# Fitting a helical minibinder to ribosomal protein uS8

A phenylalanine on a surface helix offers a broad, nonpolar ring for another protein to lean against. It belongs to the target, small ribosomal subunit protein uS8 from Candidatus Woykebacteria, where it shares a site with a leucine-rich loop and several more polar loops.

Target sequence: MISDPIADMLTTIKNGYMAKKEVVRVPSSEFKKKLLKKLVDLEYIKSVIVDDSGKKIDIELLYRNSSPGIVRVKRISKPSLRVYVSKKRLPKVSLLSTIILSTPAGLLTAFEARGKGVGGEVICEVW

Starting minibinder, 73 residues: DRNEEDLRAILAMFEKHFPNPPTEEELRAVAYNGKSPGFYMRAYAQLNPEQQAIYREILDLLLEVMLRILEEQ

Folding the sequences together gives this model.
């Protein structure tokens, strides 16, 4: 079994929303912090707090009129098979979902990557 | 200016066809900052096919404004 901590985190968030939880907790990493901050900026989750030990992240979930902030997640690039795209092959932009890429300019949505003219690793899609 | 006029027209289209349109501030956040809270996208999934077609048309117009703003930066 190949470990995928990012897929595990996305699943934990999705399951937390399905169970109507207010907070979920995941093991900390620098990449997770960056991805979660992006999700906060995009208003898919409410906030994140790294605990005092630095080992765990508390993720506060965001609801609006009882509707979850995220209803679906898809892990795209995986440790078992990485997915990279050039700027000319960026995913089509949609207003119904968000695709997040890891690029030389940081974590960007497909919209932002198009604007900066960069490609990268296609991390996930969220709805 | 042109971007603001288009956003007001887009809001009017939402208001004409749907009972719970986005606020002007929410539309502006999408257009200028690429912020698309998942709550708006879930509204699409609950629409019948005729309403979905109208919703997609409005989103296509909003996407055109988003891309124009992006190019201006």
């Amino acid at each position: 079994m190949i470990s995928d901590p990012i897929a595990d985190m996305l699943t934990t968030i999705k399951n937390g929303y399905m169970a109507k939880k207010e907070v979920v907790r995941v093991p900390s990493s620098e990449f997770k912090k960056k991805l979660l901050k992006k999700l906060v900026d995009l208003e898919y989750i409410k906030s994140v707090i790294v605990d005092d030990s630095g080992k765990k992240i508390d993720i506060e979930l965001l609801y609006r009129n009882s509707s979850p902030g995220i209803v679906r997640v898809k892990r795209i690039s995986k440790p078992s098979l990485r997915v990279y795209v050039s700027k000319k092959r960026l995913p089509k932009v949609s207003l119904l979902s968000t695709i997040i890429l890891s690029t030389p300019a940081g974590l960007l949505t497909a919209f932002e990557a198009r604007g900066k003219g960069v490609g990268g690793e296609v991390i996930c899609e969220v709805w | 200016d042109r971007n603001e006029e288009d956003l007001r027209a887009i809001l009017a289209m939402f208001e004409k066809h749907f009972p719970n349109p986005p606020t002007e501030e929410e539309l502006r956040a999408v257009a200028y900052n690429g912020k698309s809270p998942g709550f708006y996208m879930r509204a699409y999934a609950q629409l019948n096919p005729e309403q979905q077609a109208i919703y997609r048309e409005i989103l296509d117009l909003l996407l055109e404004v988003m891309l124009r703003i992006l190019e201006e930066q």

All structures and binding outcomes described here were computed, not measured.

In the starting model, binder helix 4 laid leucines and a methionine across target Val93, Leu95, Leu96 and Phe111. Helix 3 also reached target Leu96, as well as the loop from target Leu62 to Gly69. Each new design was made from the best design so far and compared with it.

## Design 1: R42H

For the R42H variant, the predicted strength of binding grew. Binder Arg42, in helix 3, had rested against target Pro68, whereas histidine lay against target Ser67 and formed a hydrogen bond with it. A compact ring with polar atoms may suit this loop better than a long, flexible, charged chain. The mutation was carried forward.

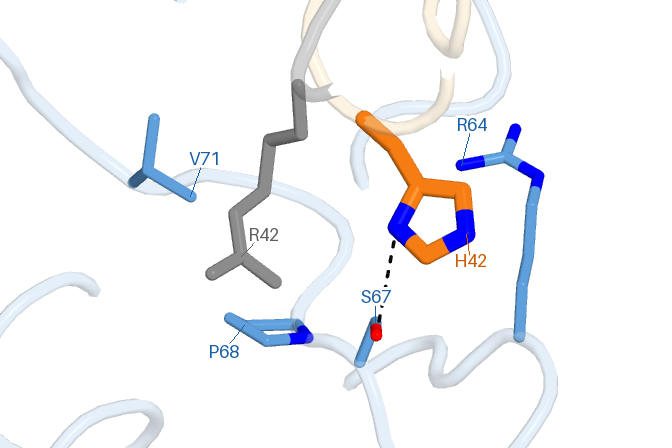
R42H, with the old side chain in gray, the new one in orange, and target Arg64, Ser67, Pro68 and Val71 in blue. The close-ups each come from a single predicted structure, whose polar contacts are dashed; the text follows the consensus of the predictions, so the two can differ.

## Design 2: V30Y + G34L + S36A

Checked in silico, V30Y + G34L + S36A looked like a major upgrade. In binder helix 2, Val30 had made no lasting contact, but the longer tyrosine reached target Leu95 and hydrogen-bonded to its backbone. In the following binder loop, Gly34 had only grazed target Phe111, while leucine fitted against target Leu42, Phe111 and Glu112. Binder residue 36 traded a faint contact with target Leu95 for a main-chain hydrogen bond with target Leu42.

Elsewhere, binder Glu26 gained a salt bridge to target Arg64, and binder Lys35 bonded to the backbone of target Asp41. Added nonpolar burial and polar pairing probably both helped, though no single mutation can take the credit. All three were kept.

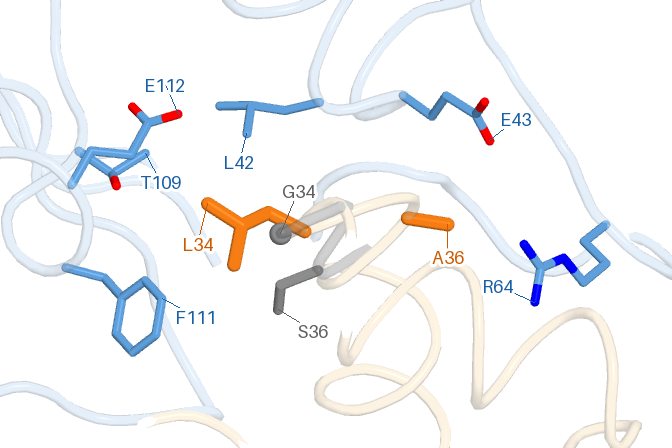
G34L and S36A near target Leu42, Glu43, Phe111 and Glu112, with the old binder laid onto the new pose.

## Design 3: Y30H + L63I

Put simply, Y30H + L63I was predicted to make the binder stick far less tightly. Binder His30 lost both the packing and the hydrogen bond that tyrosine had made with target Leu95, perhaps because histidine is shorter. In helix 4, binder residue 63 touched that same leucine before and after the change. The salt bridge to target Arg64 also disappeared, and the pair was dropped.

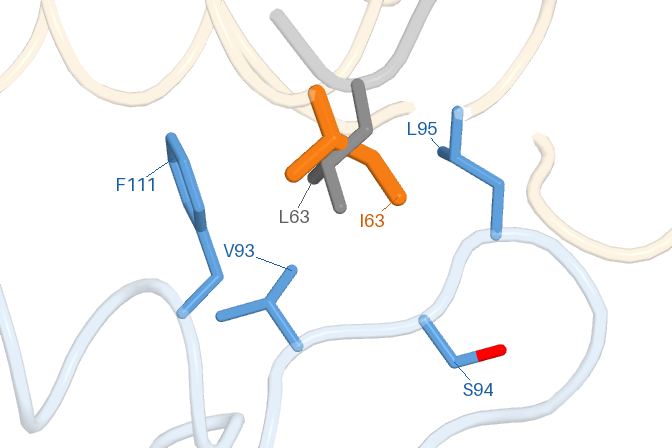
L63I beside target Val93, Ser94, Leu95 and Phe111.

## Design 4: Y30V + L62Y

As far as modelled binding went, Y30V + L62Y was highly detrimental. Back as valine, binder residue 30 scarcely reached target Leu95 and had no hydroxyl to offer its backbone. Binder Tyr62, in helix 4, preserved its predecessor's contact with that residue, but the salt bridge to target Arg64 broke. Removal of binder Tyr30, shared with design 3, was the likelier cause. Neither mutation was retained.

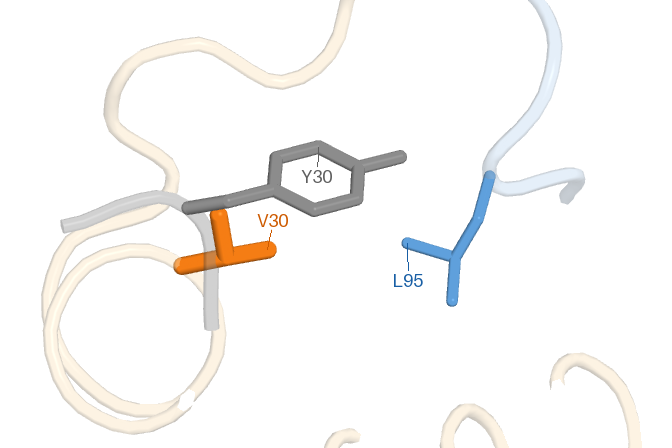
Y30V beside target Leu95.

## Design 5: P19K

The model suggested that P19K left affinity much lower than before. This binder loop position had no stable contact with the target as either proline or lysine, so its own contacts do not explain the result. Yet the salt bridge to target Arg64 and the hydrogen bond to target Leu95 both vanished. Proline restricts the backbone and may have helped position helix 2, which supplied both interactions. The proline stayed.

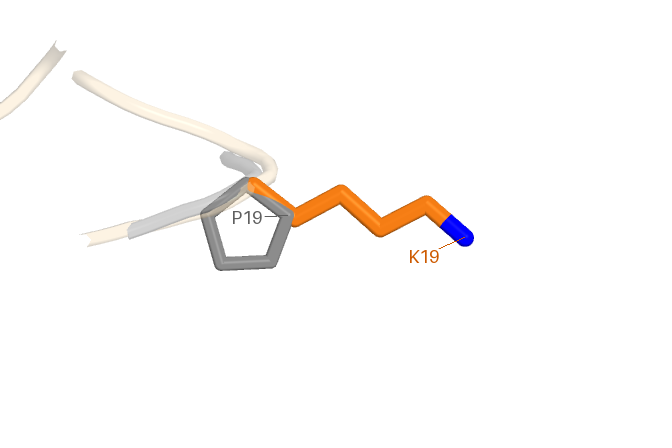
P19K, with the old binder laid onto the new pose and no target residue near enough to draw.

## Design 6: M41F + H42L

For the M41F + H42L variant, the computed strength of binding shrank sharply. Binder Met41 had touched target Leu96 and Trp127, and binder His42 had by now settled against target Ser67, Pro68 and Val71. Neither replacement held a contact, and helix 2 again lost its links to target Arg64 and the Leu95 backbone. Nonpolar character alone was apparently insufficient on this face of helix 3. Both mutations were discarded.

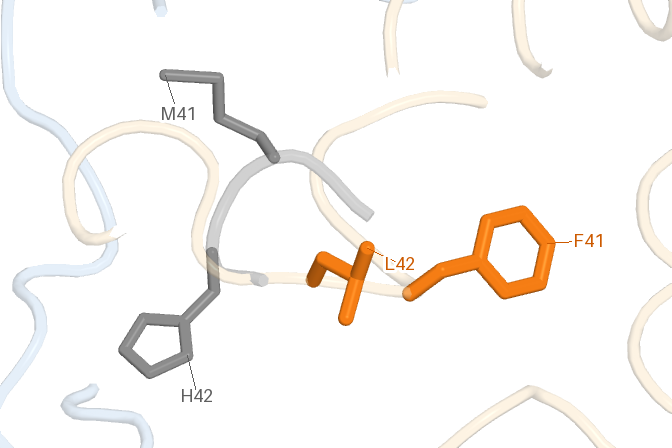
M41F and H42L, with the old binder laid onto the new pose and no target residue within drawing range.

## Design 7: G38F + F39S

Checked in silico, G38F + F39S looked like a severe downgrade. Binder Phe39, in helix 3, had spread across target Leu62, Tyr63, Arg64 and Ser67 through Gly69, whereas serine met only target Tyr44. Binder Gly38 had sat close to target Tyr44, Pro68, Gly69, Val71 and Trp127. With phenylalanine there, the pose had shifted, and the ring merely brushed target Leu42 and Leu95. Crowding at one position, lost packing at the other, or both could be responsible. The pair was set aside.

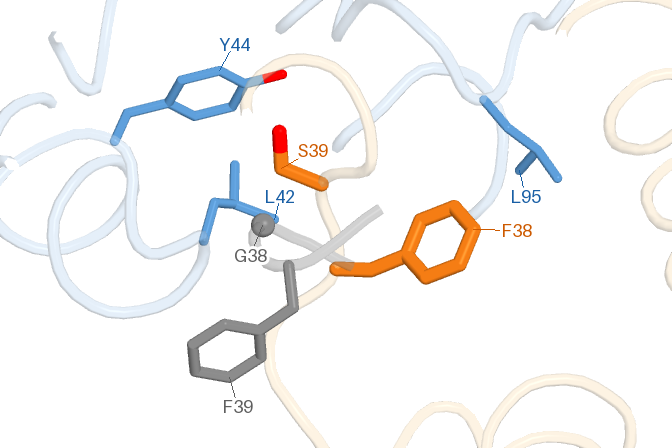
G38F and F39S with target Leu42, Tyr44 and Leu95, the old binder laid onto the new pose.

## Design 8: M41A + L67F

Put simply, M41A + L67F was predicted to make the binder stick more tightly. In helix 4, binder Phe67 kept leucine's contacts with target Phe111 and Arg114 and extended to Val93, plausibly covering this largely nonpolar patch more fully. Binder Ala41 still touched target Leu96 but released Trp127, which binder His42 now engaged through packing and a hydrogen bond to its backbone. The gain came despite loss of the hydrogen bond to target Leu95 and some packing by binder Phe39. Both mutations were carried forward, their separate effects unresolved.

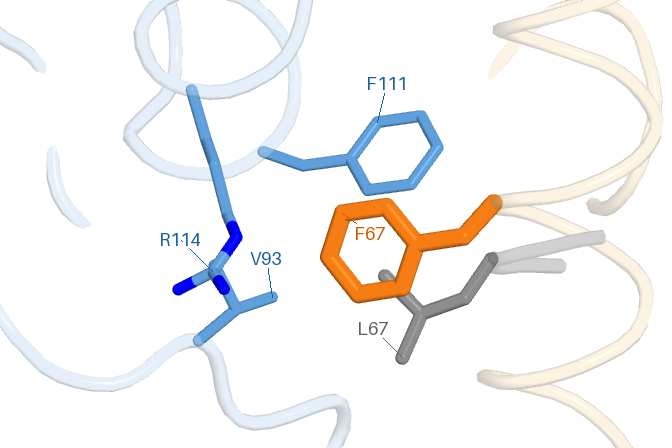
L67F among target Val93, Phe111 and Arg114.

## Design 9: L70H

As far as predicted binding went, L70H was about neutral. Binder Leu70, near the end of helix 4, had touched target Phe111 and Gly115, and histidine kept only the former. Binder Tyr30 and Phe39 recovered the contacts lost in design 8, while binder Ala41 left target Leu96 and binder His42 left target Trp127. These exchanges may have cancelled out. The best design so far kept its leucine.

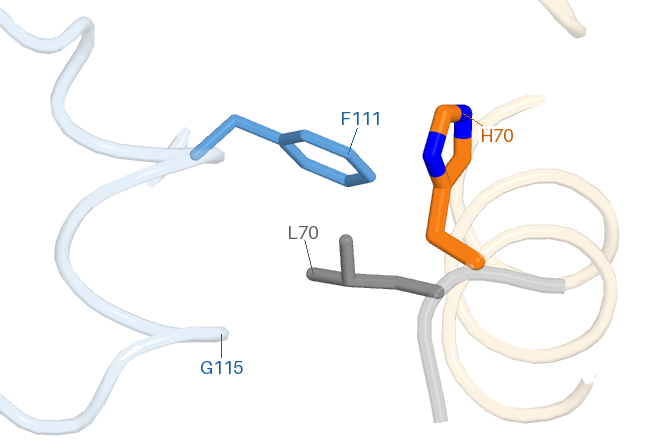
L70H beside target Phe111 and Gly115.

## Design 10: N33K + H42Y

The model suggested that N33K + H42Y left affinity higher than before. Binder residue 33, in helix 2, had no persistent target contact in either form. Binder Tyr42 gave up histidine's hold on target Trp127 and lay across Ser67, Pro68 and Val71. The hydrogen bond to target Leu95 returned, as did the fuller packing of binder Phe39. Aromatic rings often sit well against proline, which makes tyrosine the more plausible contributor, although it was not isolated here. Both mutations were kept.

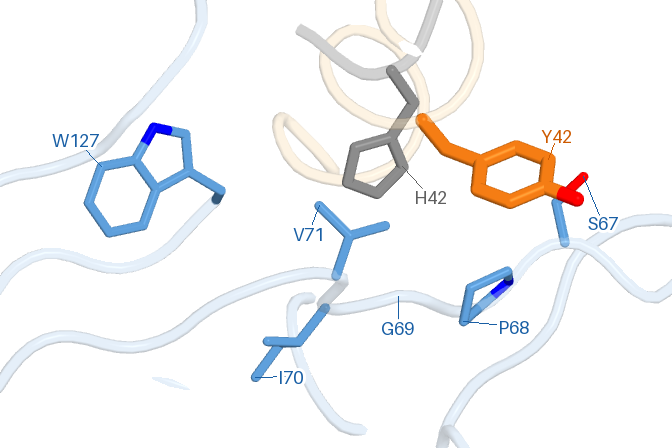
H42Y along target Ser67 through Val71, with target Trp127 nearby.

## Design 11: G38F + F67M

For the G38F + F67M variant, the expected strength of binding shrank greatly. Binder Phe38 lost even the light contacts of glycine, and binder Met67 held target Phe111 and Arg114 but no longer reached Val93. The salt bridge and hydrogen bond from helix 2 were also lost. As in design 7, bulk at binder position 38 may have prevented close approach, but the second mutation confounded the test. Neither was adopted.

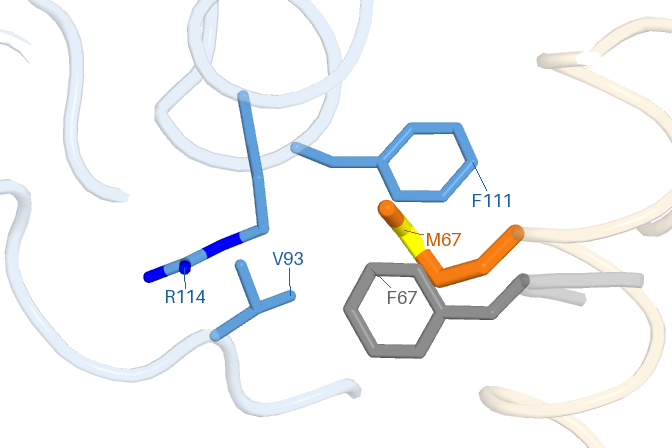
F67M among target Val93, Phe111 and Arg114.

## Design 12: Y30S

Checked in silico, Y30S looked like a large downgrade. Serine retained a hydroxyl but made neither tyrosine's hydrogen bond nor its packing with target Leu95. Binder Glu26 and Phe39 lost packing too. This single mutation isolated what designs 3 and 4 had implied: the position seems to need a large ring that carries its hydrogen-bond donor far from helix 2. Binder Tyr30 stayed.

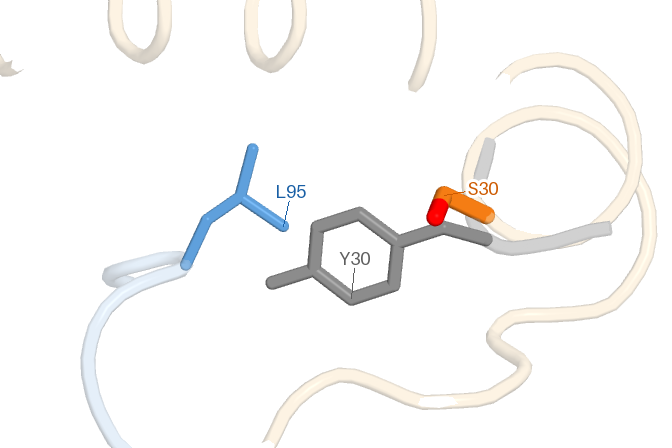
Y30S beside target Leu95.

## Design 13: Y42M

Put simply, Y42M made the modelled binder stick much less tightly. Binder Met42 still met target Pro68 and Val71 but lost Ser67, and the salt bridge to target Arg64 broke. Together with the results for histidine, this suggested that the loop prefers a flat ring with a polar edge to a flexible chain. Tyrosine was retained.

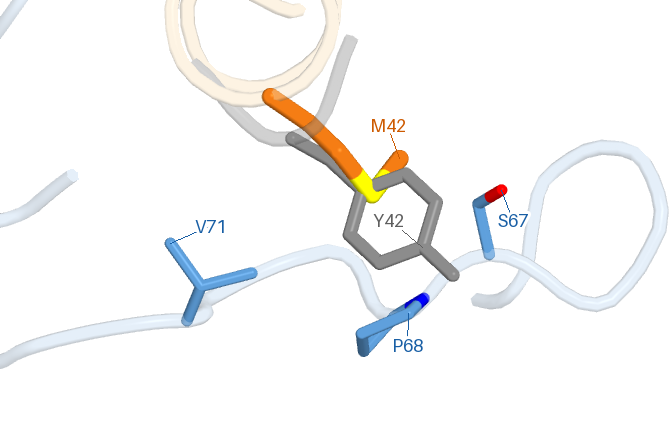
Y42M against target Ser67, Pro68 and Val71.

## Design 14: G38W + A41Y

As far as computed binding went, G38W + A41Y was strongly detrimental. Unlike glycine, binder Trp38 pressed against target Tyr44, Arg64, Ser67 and Gly69 and bonded to the backbone of target Glu43. Binder Tyr41 added target Val71 and Leu96 to alanine's contact with Trp127. However, binder Tyr30 lost its hydrogen bond, and binder Phe39 left target Leu62 and Tyr63. The large rings may have made their new contacts by wedging better ones apart. Both were rejected.

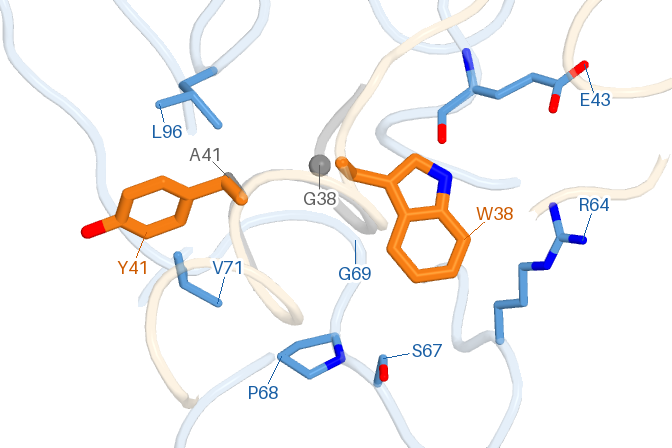
G38W and A41Y with target Glu43, Arg64, Ser67, Gly69, Val71 and Leu96.

## Design 15: M66F

The model suggested that M66F left affinity lower than before. Binder Met66, in helix 4, had bridged target Leu95 and Phe111, while phenylalanine touched only the latter. Binder Leu34 also lost its packing against target Leu42, Phe111 and Glu112. A pliable methionine probably shares this space more easily than a rigid ring, and it remained in place.

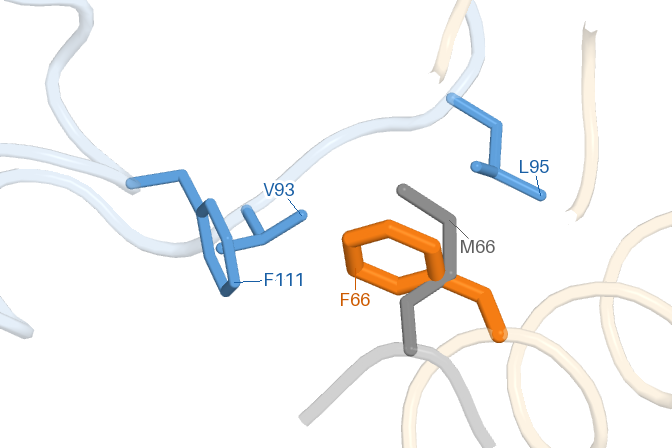
M66F near target Val93, Leu95 and Phe111.

## Design 16: L63F

For the L63F variant, the predicted strength of binding shrank. Binder residue 63 touched target Val93, Leu95 and Phe111 in both forms, but binder Phe67, one helical turn away, lost target Val93. The neighboring rings may have competed for the same surface. Leucine was kept.

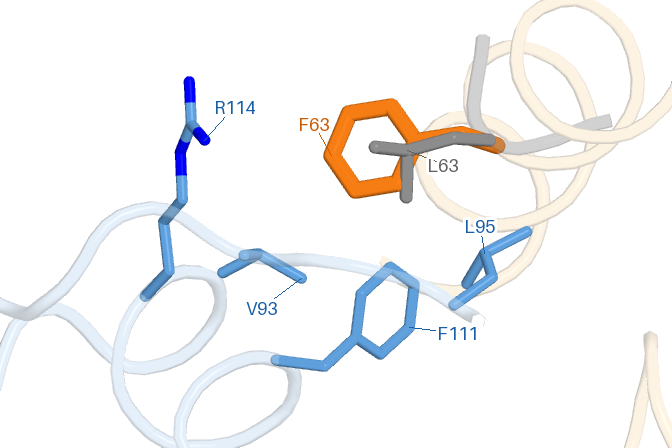
L63F among target Val93, Leu95, Phe111 and Arg114.

## Design 17: Y44Q

Checked in silico, Y44Q looked like a steep downgrade. Binder Tyr44, in helix 3, had leaned on target Leu96, whereas the polar glutamine found no steady partner. The binder moved to a different pose, where a new salt bridge between its Lys35 and target Glu43 came with loss of the helix 2 links to target Arg64 and the Leu95 backbone. The ring may therefore have helped orient the whole binder. The mutation was dropped.

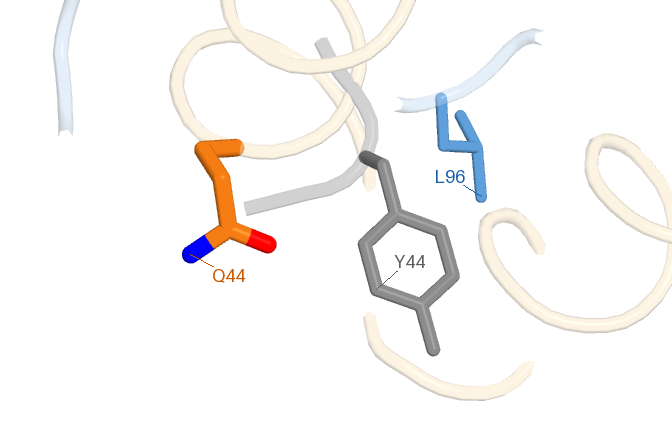
Y44Q beside target Leu96.

## Design 18: Y30V + L34G + Y42R

Put simply, Y30V + L34G + Y42R was expected to make the binder stick far less tightly. Each mutation restored a starting residue. Binder Val30 and Gly34 only skimmed target Leu95 and Phe111, respectively, and the main-chain bond from binder Ala36 to target Leu42 disappeared. Binder Arg42 left target Ser67 and hydrogen-bonded to the backbones of target Pro68 and Gly69, which apparently could not offset the lost packing. None of the reversions was kept.

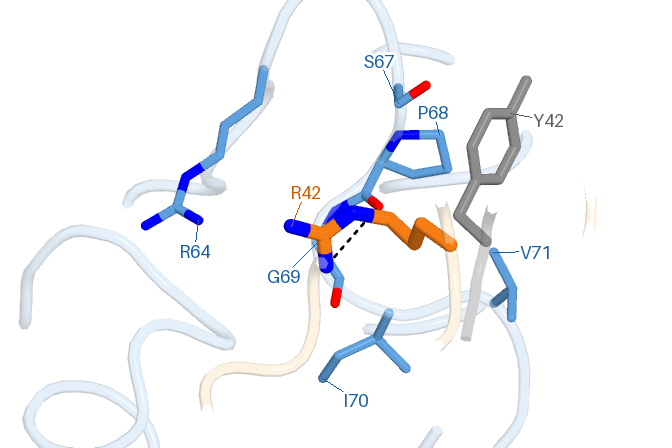
Y42R with target Arg64 and Ser67 through Val71.

## What the predictions favor

Design 10 was the best overall, with a confidently modelled interface and far better predicted binding than the start. It carried V30Y + N33K + G34L + S36A + M41A + R42Y + L67F.

Final sequence: DRNEEDLRAILAMFEKHFPNPPTEEELRAYAYKLKAPGFYAYAYAQLNPEQQAIYREILDLLLEVMFRILEEQ

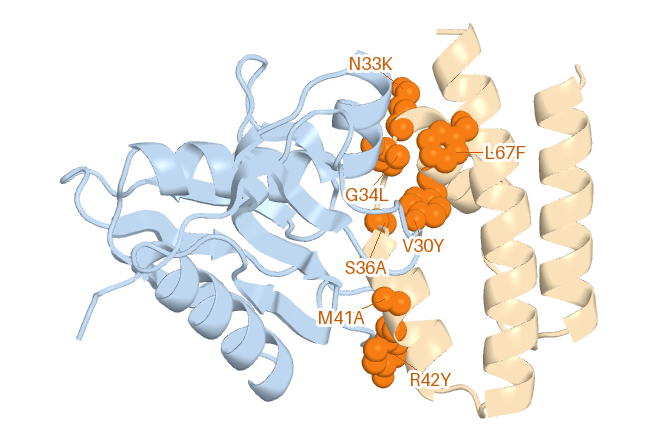
The final complex, with the target in pale blue, the binder in pale orange, and side chains that differ from the start as orange spheres.

On the patch formed by target Val93, Leu95, Leu96 and Phe111, the predictions favor a fitted nonpolar face: binder leucines at 34, 59, 62 and 63, a flexible Met66, and rings at 44 and 67. Binder position 70, at the edge, accepts leucine or histidine. Binder position 30 calls for tyrosine, which reaches both the side chain and the backbone of target Leu95.

Along target Leu62 through Val71, they favor binder Phe39 and a polar aromatic ring at 42, alongside small residues, Gly38 and Ala41. The evidence for binder positions 34, 38, 39, 41 and 67 comes only from combined mutations. The favored pose also pairs binder Glu26 with target Arg64, and the backbone of binder Ala36 with that of target Leu42.

The predictions argue against shortening binder Tyr30, removing the rings at 39, 42 or 44, adding bulk at 38, placing phenylalanine at 63 or 66, and replacing Pro19 with lysine, even though it lies outside the interface. Larger side chains appear to help where they reach uncovered target surface without dislodging the rest of the binder.